Nanobody design against a bacterial polymerase nucleotidyl transferase domain-containing protein

The starting design is a 124-residue nanobody that sits against a mostly helical patch of the target, using all three CDR loops and part of its framework. The target is a bacterial polymerase nucleotidyl transferase domain-containing protein, or possibly one domain of it.

Target sequence: MKKELAEKLKKINISMKKHGFIIEGFFGSHARGDAKKTSDLDLLYSINNVFLSQNKGFAYFQKLEEIKSILSKKLKKEIDLAPKNNLSKTGEKYILSEVIYV

Starting nanobody: QVQLQESGGGLVQAGDSLRLSCAASGRTSSIEPMGWFRQAPGKEREFVAGIDLKLGAPHYADFVKGRFTISRDNVKNTVYLQMNSLKPEDTAVYYCAADKREIVDGRTESRDYWGQGTQVTVSS

A model of the two together, with the target as the first chain:
């Protein structure tokens, strides 16, 4: 289950590379192994200079929402995105203690 | 229909701080993101900062370099730009902007809303 999800996310990352968007891993109930069928999938992500150069101003947010929609369709789950580089200190400790990297 | 009203601009000296406010009124549901752009004389309007609460994090232009902080009060539908360590290069008209996402004919479309602008002048 966790390994299958990690492998699927690795394949999706190949298609995301051209956007400068990187799925770092997953956390929350899917990482702990207590996810229900209706549980959201919590993804930790990062972006690089390709993303920033392609998506100026508000387009930054528009592209993230587009990617979230694409991921939701591919994974058939509601997606929650957390940015790796902008976590609170509490969130950073909590998320990084349970994240399964891909 | 969304209306955006900026306030808080003015004349200050280099190194000073200013806090800009932008109040949104009208049909404010699904108004994300909100943010600030600026335009100096003879230059193109440029992005300063934006915030989208569904996506969790603010985003800043590179020239901000930690000097500005955007925040949003959802109860008041107001965004703020705290501008610290102001430089003469920050002199511009600052515009509040918002994007409202709507489903039109089964497709998601965005509509841009702009305030009238507030002048910020930073003297050396």
């Amino acid at each position: 289950m966790k390994k299958e999800l990690a492998e699927k996310l690795k394949k999706i990352n190949i298609s995301m590379k051209k956007h400068g968007f990187i799925i770092e891993g997953f956390f929350g109930s899917h990482a702990r192994g207590d996810a229900k069928k209706t549980s959201d999938l919590d993804l930790l992500y990062s972006i690089n200079n390709v993303f920033l150069s392609q998506n100026k101003g508000f387009a930054y947010f528009q592209k993230l929402e587009e990617i979230k929609s694409i991921l939701s369709k591919k994974l058939k789950k509601e997606i929650d995105l957390a940015p790796k580089n902008n976590l609170s200190k509490t969130g950073e400790k909590y998320i990084l203690s349970e994240v399964i990297y891909v | 229909q969304v209306q955006l009203q900026e306030s808080g601009g003015g004349l200050v000296q280099a190194g000073d701080s200013l806090r800009l406010s932008c109040a949104a009124s009208g049909r404010t549901s699904s108004i994300e993101p909100m943010g600030w752009f600026r335009q100096a004389p003879g230059k193109e309007r440029e992005f300063v900062a934006g915030i989208d609460l569904k996506l969790g994090a603010p985003h800043y232009a590179d020239f901000v370099k930690g000097r500005f902080t955007i925040s949003r009060d959802n109860v008041k539908n107001t965004v703020y730009l705290q501008m610290n360590s102001l430089k003469p290069e920050d002199t511009a008209v600052y515009y509040c902007a918002a994007d409202k996402r709507e489903i039109v004919d089964g497709r998601t479309e965005s509509r841009d809303y702009w305030g009238q602008g507030t002048q910020v002048t930073v003297s050396s």

All structures here are modelled, and all effects on binding are computed from those models rather than measured. Numbering runs sequentially along each chain and follows no antibody scheme.

The target's F58 lies among the binder's P33, F37, F47 and A97, and the target's F61 rests against the binder's P33, D52, L55 and H59. Binder D99 hydrogen-bonds to target Q62, while binder D52 sits near the like charge of target E65. Each step edits the best design so far and is compared with it.

Step 1. R to F at position 101 and D to Q at position 112, both in CDR3, are together expected to help. R101 only grazes target E65, whereas F101 lies against target Q62 and E65. Position 112 goes from no lasting contact to a light touch on target F58. Nearby, binder I103 settles onto target E66 and binder T108 onto target Q62. The ring may seat CDR3 along the helix, though the step does not separate the two edits. Both are carried forward.

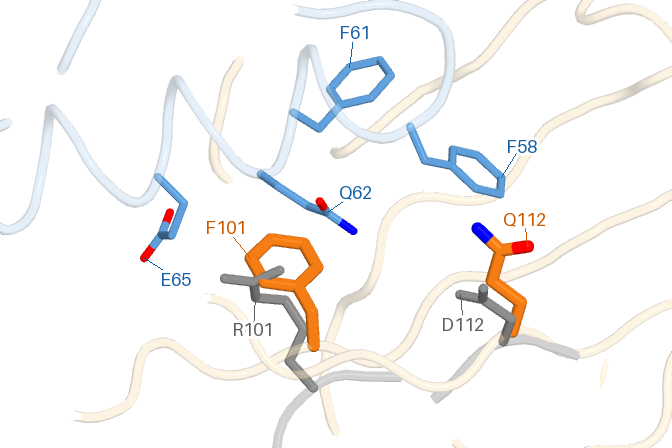
R to F at position 101 and D to Q at position 112, with old side chains in gray, new ones in orange, and target F58, F61, Q62 and E65 in blue. Throughout, dashed lines are the polar contacts of just the one model drawn; only those that persist from model to model count as bonds in the text.

Step 2. With G to L at position 50 and A to T at position 57, both in CDR2, computed binding goes down sharply. Beforehand, G50 brushes target F61 and A57 rests on target N86. The variant cannot be placed reliably, so its contacts are unknown. Crowding is plausible, since both edits add bulk next to the target. Neither is kept.

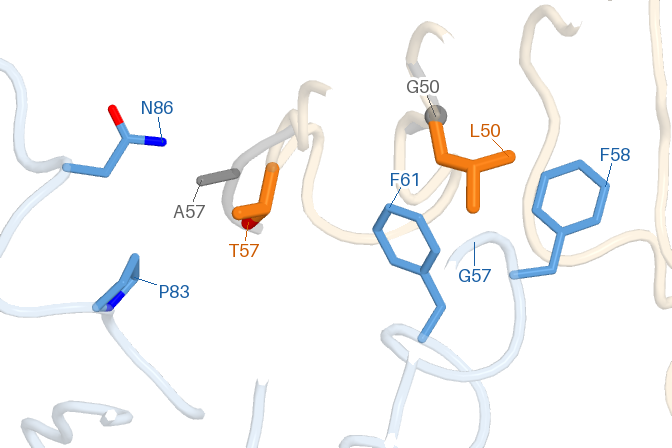
G to L at position 50 and A to T at position 57, laid onto the earlier pose near target F58, F61, P83 and N86.

Step 3. D to L at position 99, in CDR3, ranks lower and is dropped. Leucine still meets target F58 and Q62 but cannot make the aspartate's hydrogen bond to Q62. Binder P33 also loses target F58, and binder L55 loses target F61 and L64. A new salt bridge from binder K54 to target D80 apparently does not compensate.

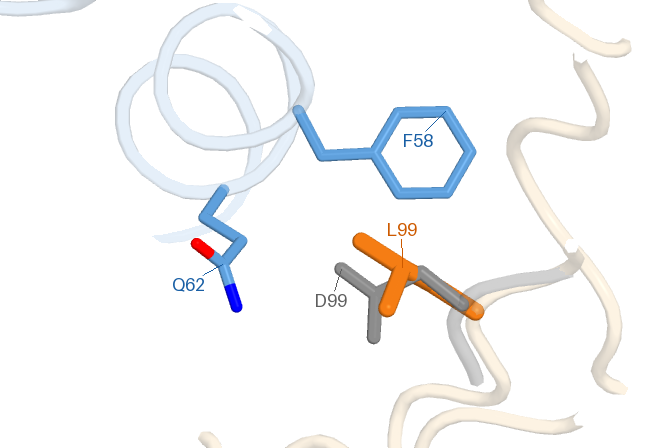
D to L at position 99 with target F58 and Q62, the old binder laid onto the new pose.

Step 4. I to N at position 103, in CDR3, is predicted to be deleterious. I103 lies against target E65 and E66, and the variant's placement is uncertain. Glutamate has a short hydrocarbon stem beneath its charge, which probably suits isoleucine better than a polar amide. I103 stays.

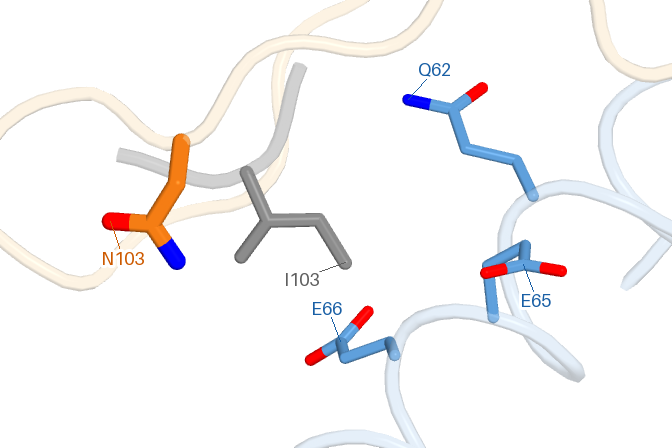
I to N at position 103, with target Q62, E65 and E66.

Step 5. G to R at position 106, in CDR3, is predicted to be neutral. Glycine skims target E66, and arginine skims target E66 and I70 without forming a salt bridge. Binder L55 loses target F61 and E65, binder A57 loses target N86, and binder E32 comes near the like charge of target E65. A positive charge that is merely close to an acid seems to add little, and the edit is not kept.

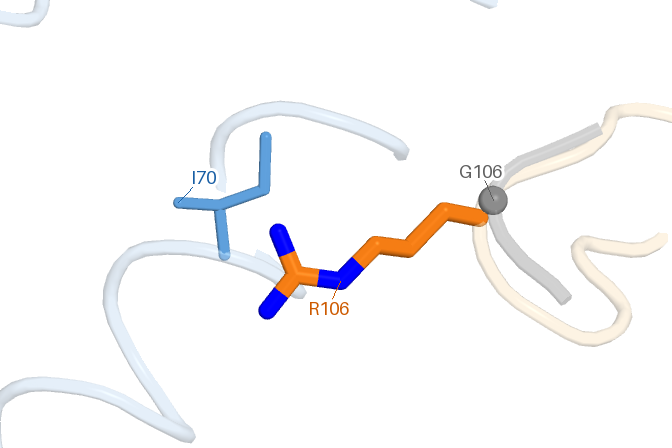
G to R at position 106, with target I70.

Step 6. E to R at position 32 in CDR1, with S to Y at position 110 in CDR3, leaves computed binding about level. E32 has no stable partner, while R32 lies against target E65 and forms a salt bridge with it. Y110 rests on target Q62, which serine only brushes. Binder L55 meanwhile loses target F61, L64 and E65. Gains and costs may cancel, and the pair is not carried forward.

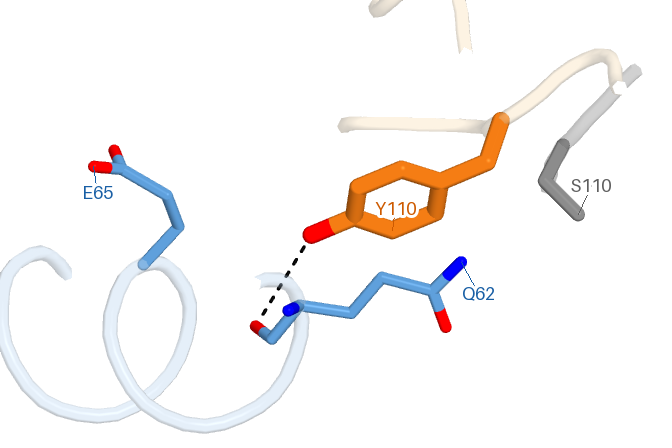
S to Y at position 110, with target Q62 and E65.

Step 7. F to N at position 101 ranks far lower, so F101 stays. The ring covers target Q62 and E65, and with asparagine there is no dependable model of the complex. A small polar side chain likely cannot replace that broad surface against the helix.

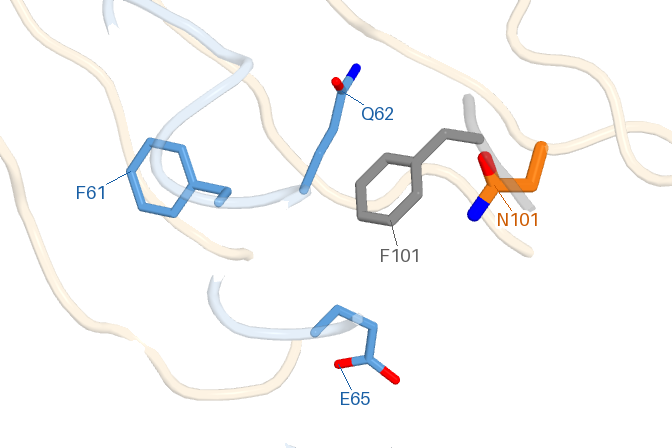
F to N at position 101, laid onto the earlier pose near target F61, Q62 and E65.

Step 8. L to D at position 55 in CDR2, with D to P at position 99, is expected to hurt badly. L55 contacts target F61, L64 and E65, and D99 contacts target F58 and Q62. The new contacts are unresolved. An acid near target E65, the lost hydrogen-bonding side chain at 99 or proline's constraint on the backbone could each contribute. Both edits are discarded.

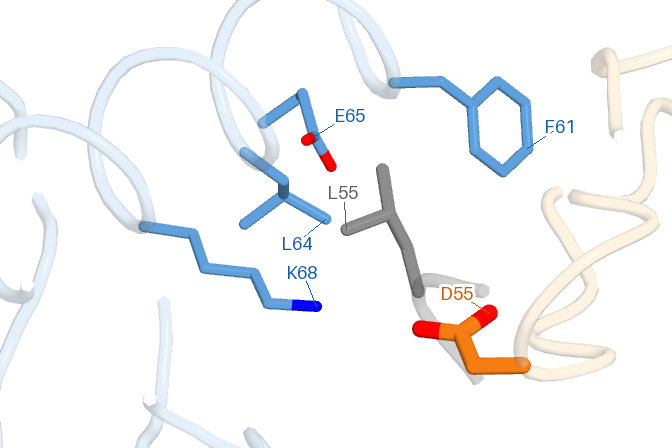
L to D at position 55, laid onto the earlier pose near target F61, L64, E65 and K68.

Step 9. After P to T at position 33 in CDR1 and D to N at position 99, computed binding falls steeply. P33 touches both target F58 and F61, and D99 hydrogen-bonds to target Q62. The variant has no trustworthy placement. Threonine may fit the two rings less well, or the amide may be a poor substitute for the acid. Neither edit is kept.

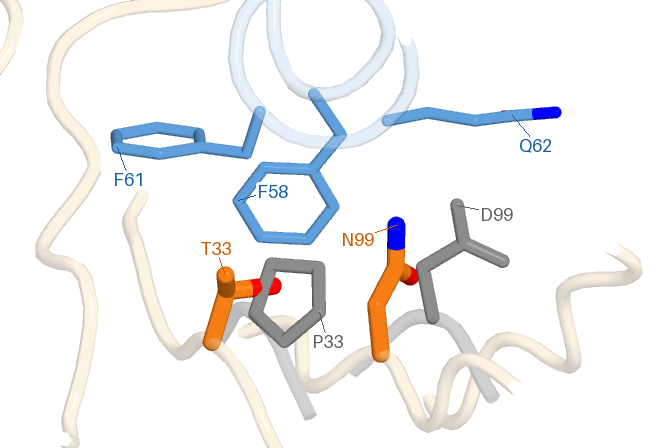
P to T at position 33 and D to N at position 99, with target F58, F61 and Q62.

Step 10. L to D at position 55, this time alone, is predicted to be strongly deleterious and is dropped. Leucine sits against target F61, L64 and E65, but where aspartate would sit is uncertain. A negative charge probably suits neither the hydrophobic residues nor the glutamate. This edit could account for step 8 by itself, which leaves the effect of proline at 99 unknown.

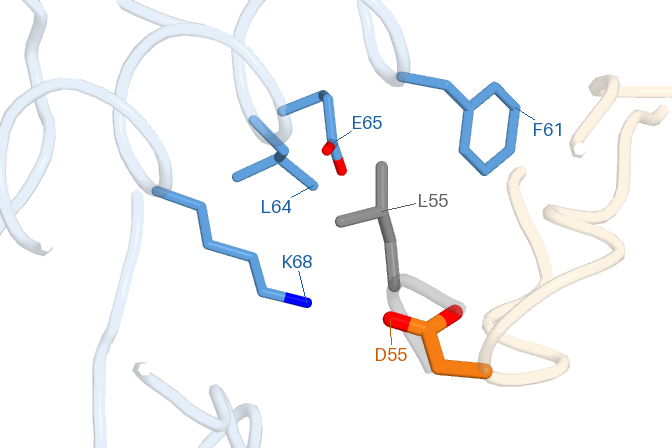
L to D at position 55, overlaid on the earlier pose with target F61, L64, E65 and K68.

Step 11. G to R at position 50 and P to M at position 58, both in CDR2, rank much lower and are discarded. G50 and P58 make only glancing contact with target F61 and N86 respectively, and the variant cannot be positioned with confidence. As in step 2, there may be little room at position 50, but neither step isolates it, and removing proline could also alter the loop.

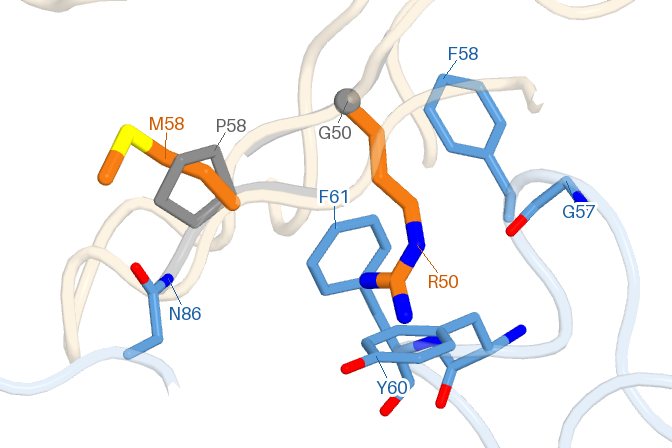
G to R at position 50 and P to M at position 58, laid onto the earlier pose near target F58, Y60, F61 and N86.

Step 12. P to Q at position 58 with F to M at position 101 is expected to hurt considerably. P58 grazes target N86, F101 covers target Q62 and E65, and the replacements' contacts are unclear. Flexible methionine may be a poor stand-in for a flat ring, although the edit at 58 could share the cost. The best design so far is unchanged.

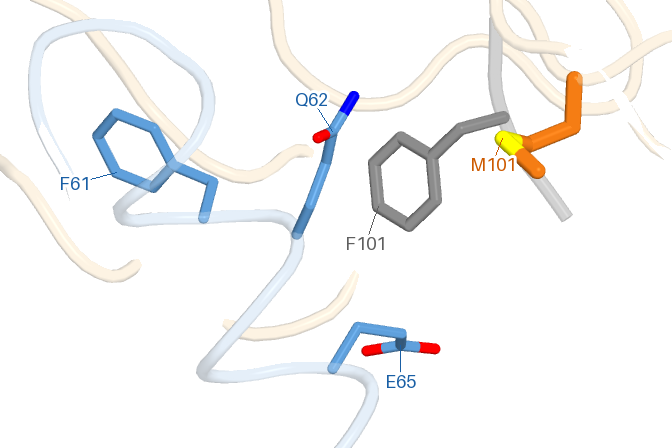
F to M at position 101, with target F61, Q62 and E65.

Step 13. With F to L at position 101, computed binding goes down. No reliable pose shows whether leucine keeps the ring's contacts with target Q62 and E65. The drop is smaller than with asparagine, suggesting that hydrophobicity helps here and that the ring's size or shape adds something more. F101 is retained.

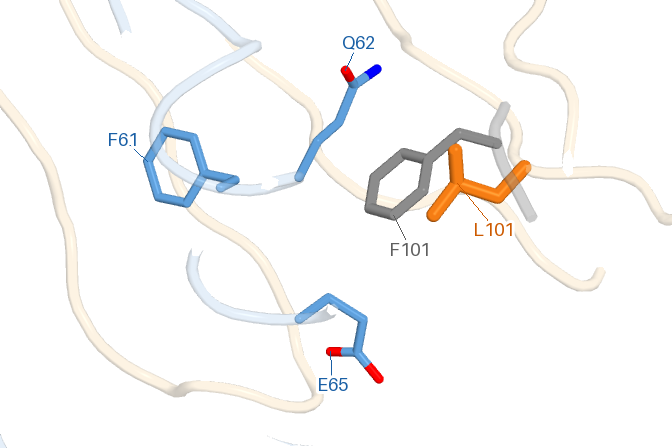
F to L at position 101, with target F61, Q62 and E65.

Step 14. L to F at position 55 and F to G at position 101 together rank far lower. Both original residues contact target E65 and its neighbors, and the variant's position is unresolved. Removing the side chain at 101 is a likely cause, given steps 7 and 13, so the step says little about phenylalanine at 55. Neither edit is kept.

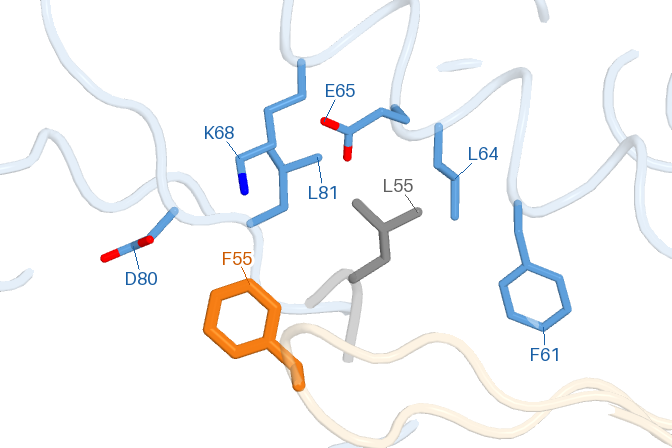
L to F at position 55, laid onto the earlier pose near target F61, L64, E65 and K68.

Step 15. L to Y at position 55, paired with D to G at position 99, is predicted to be deleterious. Tyrosine trades leucine's contacts with target F61, L64 and E65 for hydrogen bonds to target K68 and D80, and lies along K68. Glycine loses the hydrogen bond to target Q62 and only skims target F58, while binder A57 loses target N86. The loss at 99 echoes step 3 and may outweigh anything tyrosine adds. The pair is dropped.

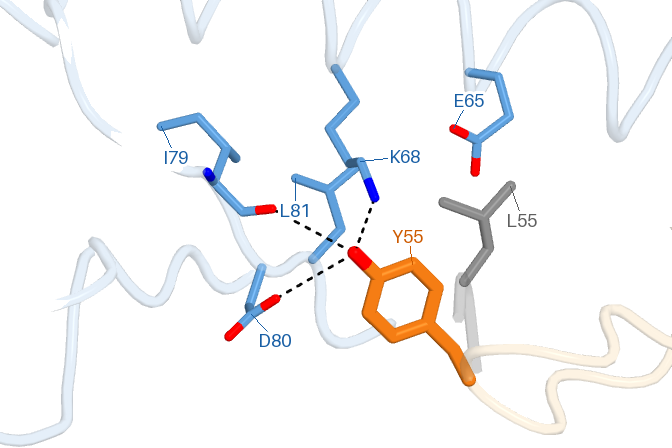
L to Y at position 55 with target E65, K68 and D80, the old binder laid onto the new pose.

Step 16. E to R at position 32, on its own, ranks far higher and is carried forward. An acid with no stable partner becomes a base that forms a salt bridge with target E65, a likely source of the gain. Binder F101 also reaches target F61. Binder L55 loses target F61, L64 and E65, so that packing appears dispensable. Step 6 differs only by tyrosine at 110, which evidently cancels the predicted benefit, though its contacts do not show why.

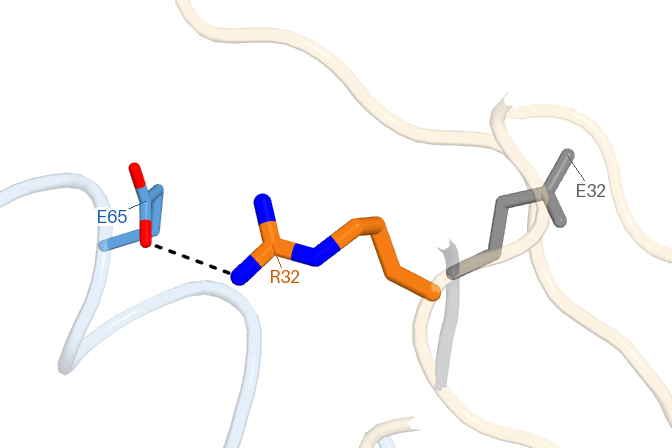
E to R at position 32, with target E65.

Step 17. A to W at position 97 and D to Q at position 105, both in CDR3, send computed binding far down. A97 sits against target F58, D105 has no lasting target contact, and the variant cannot be placed reliably. Tryptophan may fill the space that target F58 needs, though an effect from position 105 is not excluded. Both edits are discarded.

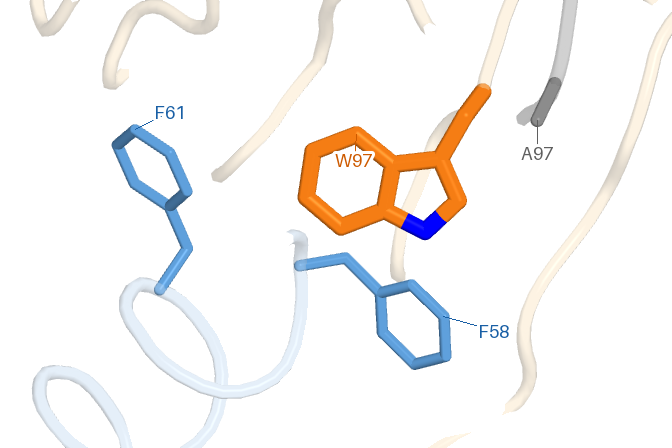
A to W at position 97, with target F58 and F61.

Step 18. R to Y at position 32 is expected to hurt greatly, so R32 stays. Tyrosine still lies against target E65 but cannot form arginine's salt bridge. Since glutamate and tyrosine both rank far below arginine, positive charge seems to matter more here than contact alone.

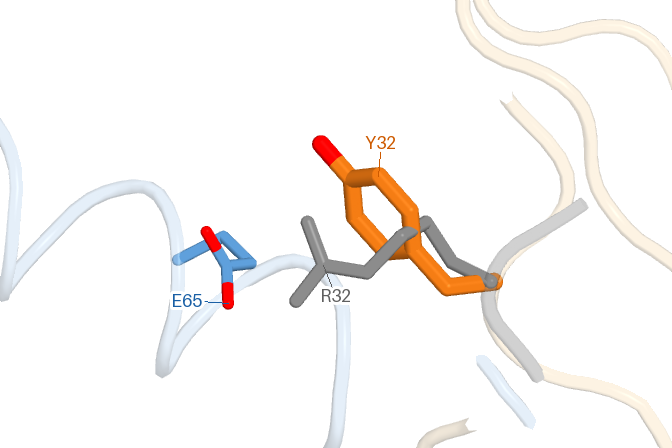
R to Y at position 32, with target E65.

The best design overall comes from step 16 and carries E to R at position 32, R to F at position 101 and D to Q at position 112. It ranks far higher than the start, and its interface is predicted with moderate confidence.

Final nanobody: QVQLQESGGGLVQAGDSLRLSCAASGRTSSIRPMGWFRQAPGKEREFVAGIDLKLGAPHYADFVKGRFTISRDNVKNTVYLQMNSLKPEDTAVYYCAADKFEIVDGRTESRQYWGQGTQVTVSS

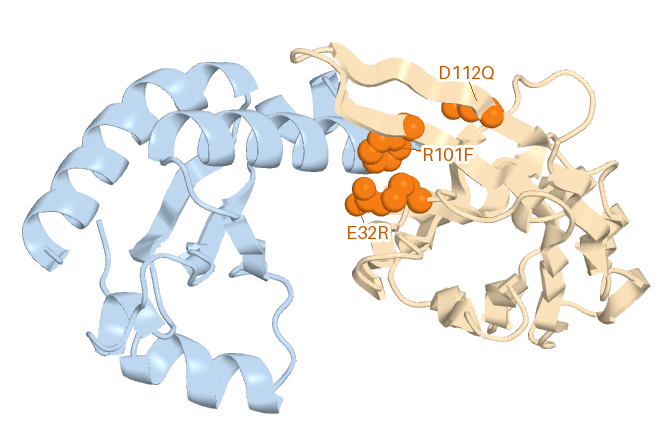
The whole final complex, with the target in pale blue, the binder in pale orange and the side chains that differ from the start as orange spheres.

Against this target, the predictions favor a close, largely hydrophobic fit around its F58 and F61. Binder P33, F37, F47, A97 and D99 surround the first ring, and binder P33, D52, H59 and F101 meet the second. Along the target's Q62, E65 and E66, they favor arginine at binder position 32 for a salt bridge, an aromatic ring at 101, a hydrophobic side chain at 103 and a hydrogen-bonding aspartate at 99. Small hydroxyl residues complete the modelled interface, with binder T108 hydrogen-bonding to target E66 and binder S110 to target Q62.

On the binder, the predictions disfavor glutamate or tyrosine at 32, aspartate at 55, leucine at 99, loss of the ring at 101, asparagine at 103, and tyrosine at 110 alongside R32. Added bulk at 50 or 97 and replacement of the prolines at 33 or 58 also look unfavorable, although that evidence comes only from paired edits.